Client: The target is L-dopachrome isomerase from Desulfobacterales.

Target sequence: MPYLNIETNQKIKDETILSEVSAFMARLLNKPENYIMISITDQKTMMFAGKADPTALIQLKSIGLSTEQCKEIAPKMNTFFESLLSVSGDRIYIDMIDIDRQMFAWNGKTFG

Starting minibinder: HNSANMSEEEQRDKAQDLMGRHFDLLDRFFNNGEEIAPEEARELLREAEEAMEQADPRYREIFRKQYRSIEETLADIEAAQ

Folding the sequences together gives this model.
């Protein structure tokens, strides 16, 4: 049950970007799009390394993320979002969190 | 709840159960490299179909989407045989 949140100081110019991200994440994670939530906050006041230049924070939360999987997907995410958001790859943080299924819920019920 | 064969609570529990079991099956197959017997996916598919037949309109749509997603997983597993 993956959830991806994107925060950036860039402006999102085309609303189809949500569909592009959703499809990318479904392929990347080998999960149905039906299980994936995407959110984006654009034009956020942000600073990285003391500069307000283009930057992004990408947060992925999912049940059962392993460190090995995170190592595999991080470079693929970095490349995709560098192009999509027009942010240099060295100004992107990717935060990946394995969710305890007993503390994550859908439709009023936990997964544990 | 309405005239469906399942109560609201039963429909909620079934939808959650199918989603969690399907998600776990996908992890085992794609991320852990397990060989999965097609019957594991067929059982999920059968349960989704049965739930869809017994559900009220809201949950029927939920189960229909689950059925289609599980059907794609079954095809992937069968292709790997």
């Amino acid at each position: 049950m993956p959830y991806l949140n994107i925060e950036t100081n860039q402006k999102i110019k085309d609303e189809t970007i949500l569909s592009e991200v959703s499809a990318f994440m479904a392929r990347l994670l080998n999960k149905p799009e039906n299980y994936i939530m995407i959110s984006i906050t654009d034009q956020k006041t942000m600073m990285f390394a003391g500069k307000a230049d283009p930057t992004a924070l990408i947060q992925l939360k999912s049940i059962g993320l392993s460190t090995e999987q995170c190592k595999e997907i991080a470079p693929k995410m970095n490349t995709f979002f560098e192009s999509l958001l027009s942010v240099s790859g060295d100004r992107i943080y990717i935060d990946m969190i394995d969710i305890d299924r007993q503390m994550f819920a859908w439709n009023g019920k936990t997964f544990g | 709840h309405n005239s469906a064969n399942m109560s609201e609570e039963e429909q909620r529990d079934k939808a959650q159960d199918l989603m969690g079991r399907h998600f776990d099956l996908l992890d085992r197959f794609f991320n852990n490299g397990e060989e999965i017997a097609p019957e594991e996916a067929r059982e999920l598919l059968r349960e989704a179909e049965e739930a869809m037949e017994q559900a009220d309109p809201r949950y029927r749509e939920i189960f229909r989407k689950q059925y289609r997603s599980i059907e794609e997983t079954l095809a992937d597993i069968e292709a790997a045989q």

Consultant: None of these binders has been made or tested, so all structures and binding effects are predictions.

Client: What does Q16H do? Gln16, in the binder's first helix, lies against target Lys109 and Phe111 and hydrogen-bonds to the backbone of Lys109 and Thr110.

Consultant: Predicted affinity rises, making this the best design so far. His16 bonds to the target backbone at Trp106 and Lys109 and adds packing against Trp106. Its ring probably suits a site that combines aromatic side chains with exposed backbone.

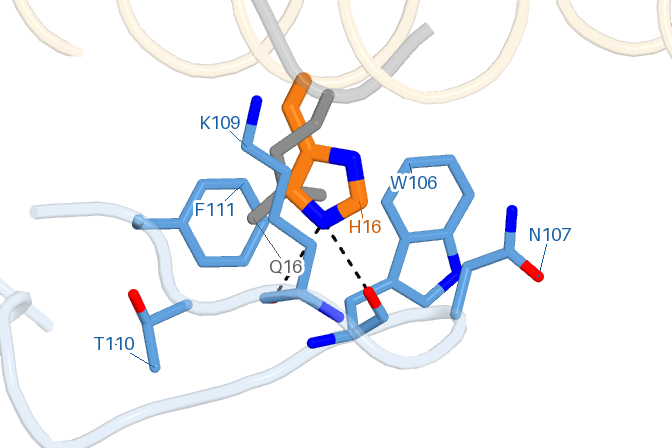
Q16H beside target Trp106, Lys109 and Phe111, with the old side chain gray, the new one orange and target residues blue. In every panel, a dashed line is a polar contact in that particular model; only those that persist from model to model count as bonds in the text.

Client: Building on that, what about H16D/D24Q/N31L? Along the same helix as His16, Asp24 forms a salt bridge with target Arg101, and Asn31 grazes target Lys31 and Gln69.

Consultant: The design ranks far lower and is dropped. It has no reliable placement on the target. Losing both the histidine and the salt bridge could explain this, but no single change can be blamed.

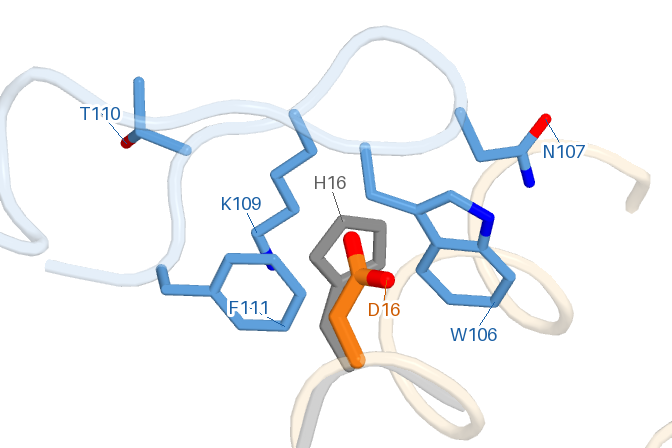
H16D laid onto the earlier design's pose, near target Trp106, Lys109 and Phe111.

Client: And N31K/S69N? Binder Asn31 makes only glancing contact, while Ser69, in the third helix, rests on target Pro32.

Consultant: Computed binding stays about level, so neither is kept. Binder Lys31 reaches target Gln69 and bonds to the Gly64 backbone, while Asn69 keeps Pro32 and bonds to target Asn34. These added contacts bring no evident benefit.

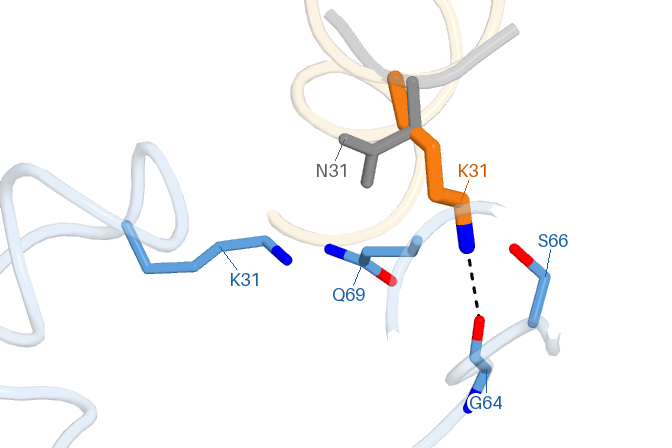
N31K with target Lys31, Gly64, Ser66 and Gln69.

Client: What comes of H16Y/D27E? His16 bonds to the target backbone, and Asp27, in the same helix, forms a salt bridge with target Lys31.

Consultant: Predicted affinity falls sharply, and both changes are discarded. The binder's placement becomes uncertain. Tyrosine may be too bulky, or the longer glutamate may misalign the salt bridge; their effects cannot be separated.

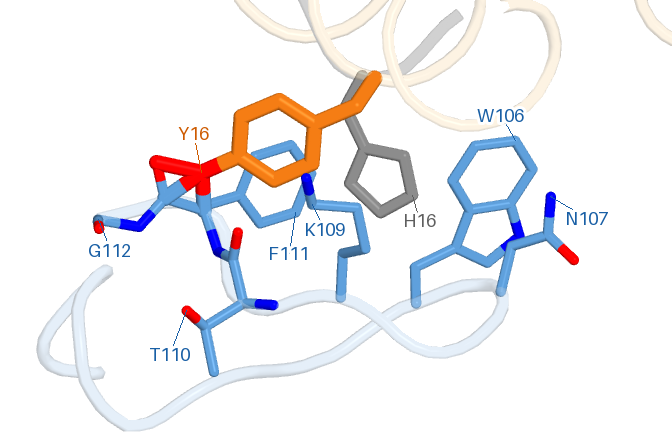
H16Y near target Trp106, Lys109 and Phe111.

Client: How does R58H fare? Arg58, in the third helix, only brushes target Asn107 in the best design so far.

Consultant: It ranks about the same, and arginine stays. His58 has no lasting target contact, suggesting that this position contributes little.

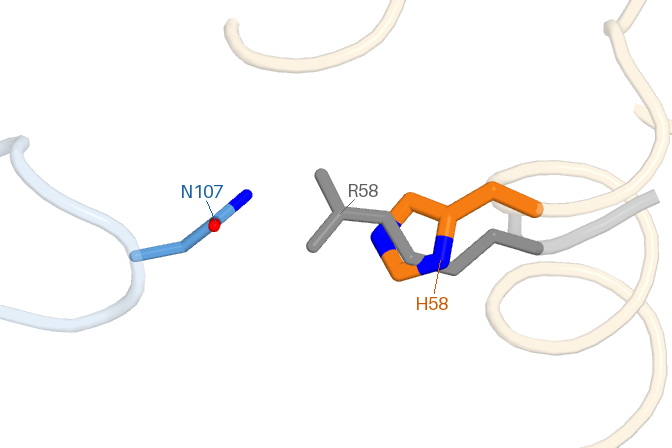
R58H near target Asn107.

Client: What about L26Q? Leu26, in the first helix, sits against target Lys31 and Pro32.

Consultant: Computed binding goes down, so leucine remains. Gln26 keeps Pro32 and bonds to the backbone of target Asn30, but loses Lys31. Binder Asn31 gains hydrogen bonds, while Lys65 and Ser69 lose their packing. The new polar contacts apparently fail to repay the lost packing.

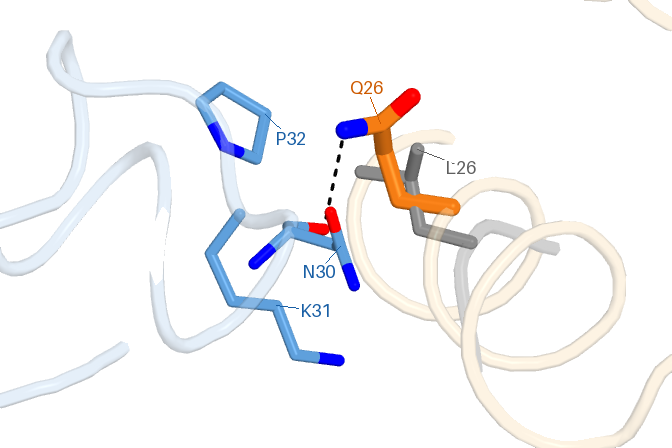
L26Q with target Asn30, Lys31 and Pro32.

Client: And F30W, one turn along, where Phe30 leans on target Asn30?

Consultant: Predicted affinity is essentially unchanged, and the change is set aside. Trp30 touches the same residue, so either aromatic ring seems to serve.

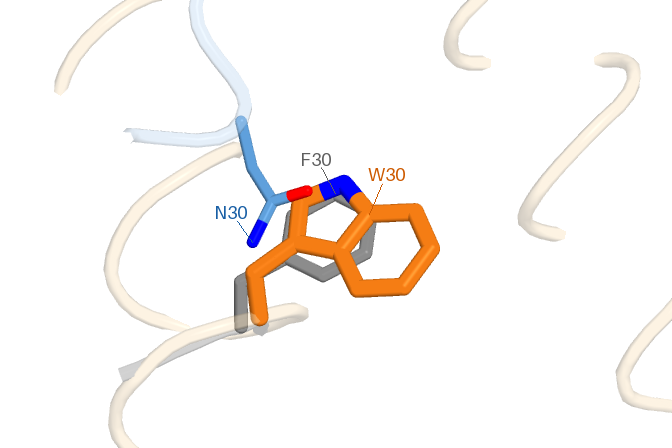
F30W beside target Asn30.

Client: What happens with A15V/F23M/K65E? In the first helix, Ala15 touches target Trp106, and Phe23 nestles among target Met1, Pro2, Lys31 and Ile63. Lys65, in the third, meets target Asn34.

Consultant: This design ranks lower and is discarded. Val15 keeps Trp106, Met23 trades Pro2 and Ile63 for target Tyr35, and Glu65 hardly reaches Asn34. Target Lys31 also loses its contact with binder Leu26 and its salt bridge to Asp27. Any of the changes could carry the cost.

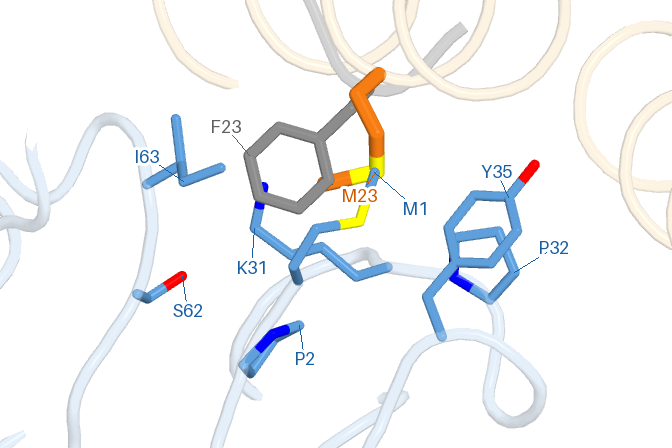
F23M among target Met1, Pro2, Lys31, Tyr35 and Ile63.

Client: What does H16R do, given the bonds from His16 to the backbone of target Trp106 and Lys109?

Consultant: Predicted affinity falls, and histidine stays. Arg16 packs against the same residues but bonds to the backbone of target Thr110 instead. Which backbone groups are engaged appears to matter.

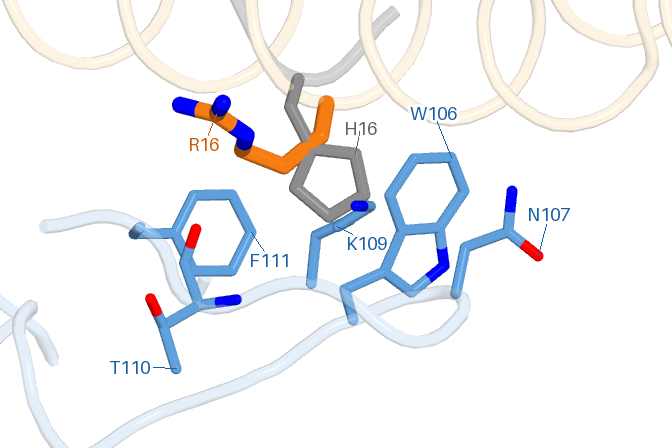
H16R with target Trp106, Lys109, Thr110 and Phe111.

Client: And F30E, replacing the ring that lies on target Asn30?

Consultant: That ranks lower, so it is not adopted. Glu30 still touches Asn30, but a flexible, charged side chain probably covers it less well than a broad ring.

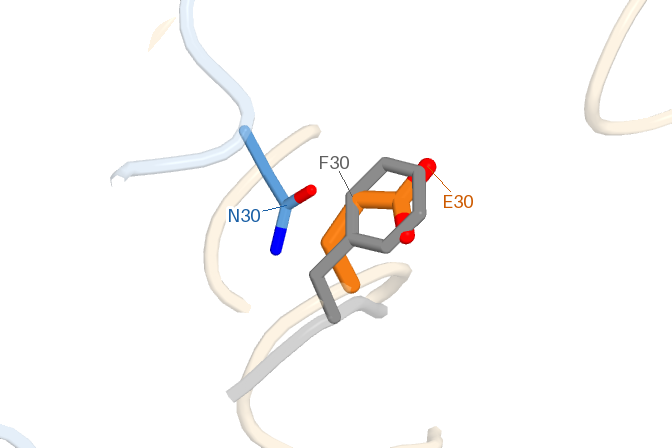
F30E beside target Asn30.

Client: How about M19I/F23M/F30W? Met19, in the first helix, contacts target Met1, Tyr35, Trp106 and Phe111. Phe23 occupies the neighbouring site by Pro2 and Ile63, and Phe30 covers target Asn30.

Consultant: Computed binding goes up, and all three carry forward. Ile19 keeps the aromatic partners, Met23 meets target Lys31 and Tyr35, and Trp30 stays on Asn30. Binder Leu26 and Asp27 again lose target Lys31, so the contacts do not explain the gain. Stiffer isoleucine may suit the aromatic patch, but no design isolates it.

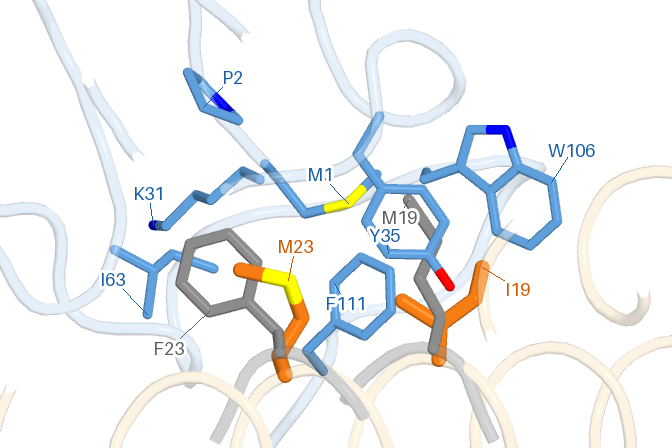
M19I/F23M among target Met1, Lys31, Tyr35, Trp106 and Phe111.

Client: From there, what does H16T do? His16 still holds the backbone of target Trp106 and Lys109.

Consultant: It ranks far lower and is rejected. Thr16 touches target Lys109 and Phe111 but loses Trp106 and the backbone bonds, probably because it is too short.

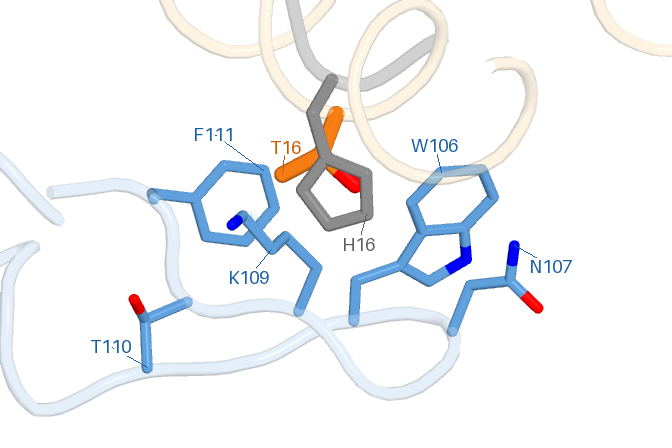
H16T near target Trp106, Lys109 and Phe111.

Client: And H16F, putting a different ring in that site?

Consultant: Computed binding goes down steeply, so His16 remains. Phe16 lies against target Trp106, Lys109, Thr110 and Phe111, but its ring cannot make histidine's hydrogen bonds. Packing alone appears insufficient.

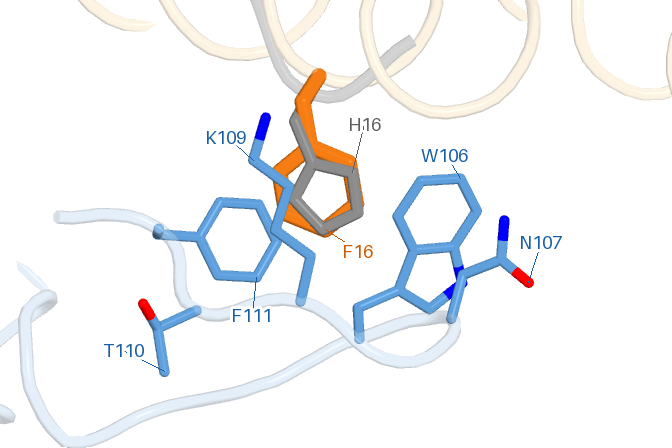
H16F with target Trp106, Lys109, Thr110 and Phe111.

Client: What about R12T/H16M? Arg12 rests on target Asn107 and Lys109, one turn before His16 and its backbone bonds.

Consultant: Predicted affinity falls, and neither is kept. Thr12 adds a hydrogen bond to Asn107, and binder Glu9 gains a salt bridge with Lys109. Met16 preserves the packing without the backbone bonds, a loss that may outweigh those gains.

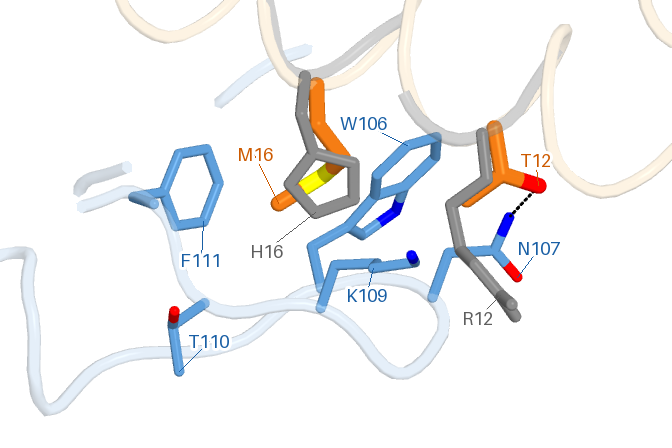
R12T/H16M near target Trp106, Asn107, Lys109 and Phe111.

Client: How does N31Q/S69N fare? Binder Asn31 skims target Gln69, and Ser69 sits on target Pro32.

Consultant: It ranks higher and becomes the best design so far. Gln31 settles against target Gln69, while Asn69 keeps Pro32 and bonds to target Asn34. Binder His22, Met23 and Gln66 gain contacts with target Pro32, Ile63 and Tyr35, respectively, though some other packing is lost. S69N gives no gain alongside N31K, so the benefit may depend on Gln31 or the changes adopted since.

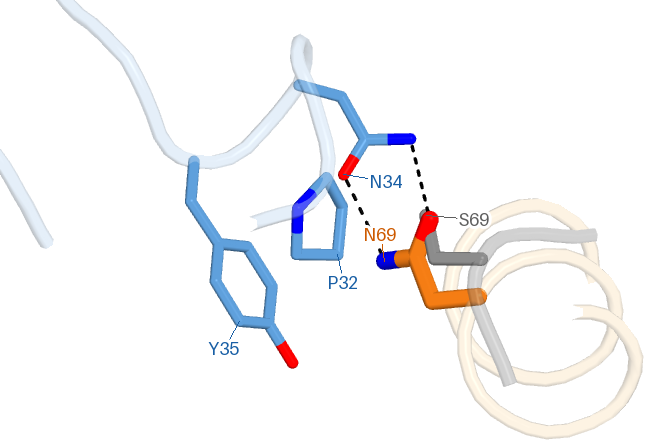
S69N with target Pro32, Asn34 and Tyr35.

Client: And N32D/A37S/Y67R? Binder Asn32 in the first helix, Ala37 in a loop and Tyr67 in the third helix all lack persistent target contacts.

Consultant: Computed binding holds about steady, and the changes are left out. The replacements do not engage the target either, which likely explains the result.

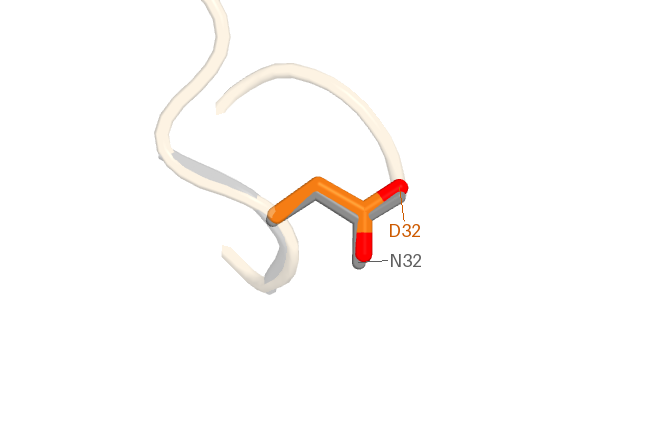
N32D, with no target residue close enough to be drawn.

Client: Which design is best overall?

Consultant: The one carrying Q16H/M19I/F23M/F30W/N31Q/S69N. It ranks far higher than the start, with a confidently predicted interface.

Final sequence: HNSANMSEEEQRDKAHDLIGRHMDLLDRFWQNGEEIAPEEARELLREAEEAMEQADPRYREIFRKQYRNIEETLADIEAAQ

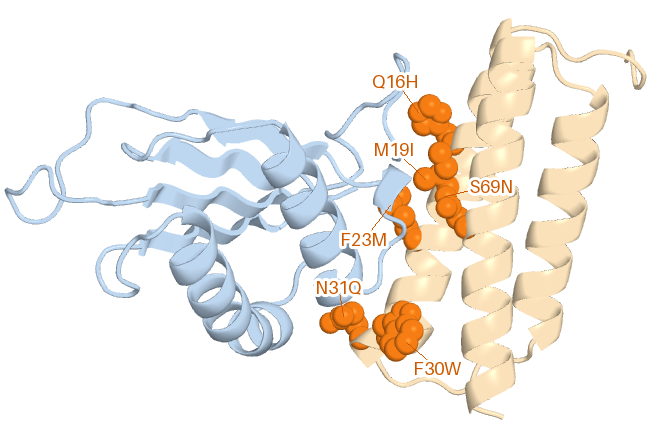
The final complex, with the target pale blue, the binder pale orange and side chains that differ from the start as orange spheres.

Client: What does this target want from a binder?

Consultant: Most clearly, the predictions favor histidine at binder position 16, packing against target Trp106 and Phe111 while bonding to the backbone of Trp106 and Lys109. Glutamine and arginine rank lower there, and threonine and phenylalanine far lower.

Along the first helix, they favor nonpolar side chains at 19 and 23, facing the target's aromatic patch and its Met1 and Ile63, plus leucine at 26 and an aromatic ring at 30. The amides Gln31 and Asn69 are favored as a pair. The best design also retains salt bridges from Asp13 to target Lys109 and Asp24 to target Arg101, though neither is examined alone.

The predictions argue against replacing His16 or putting glutamine at 26 or glutamate at 30, and suggest little gain from changing residues that miss the target.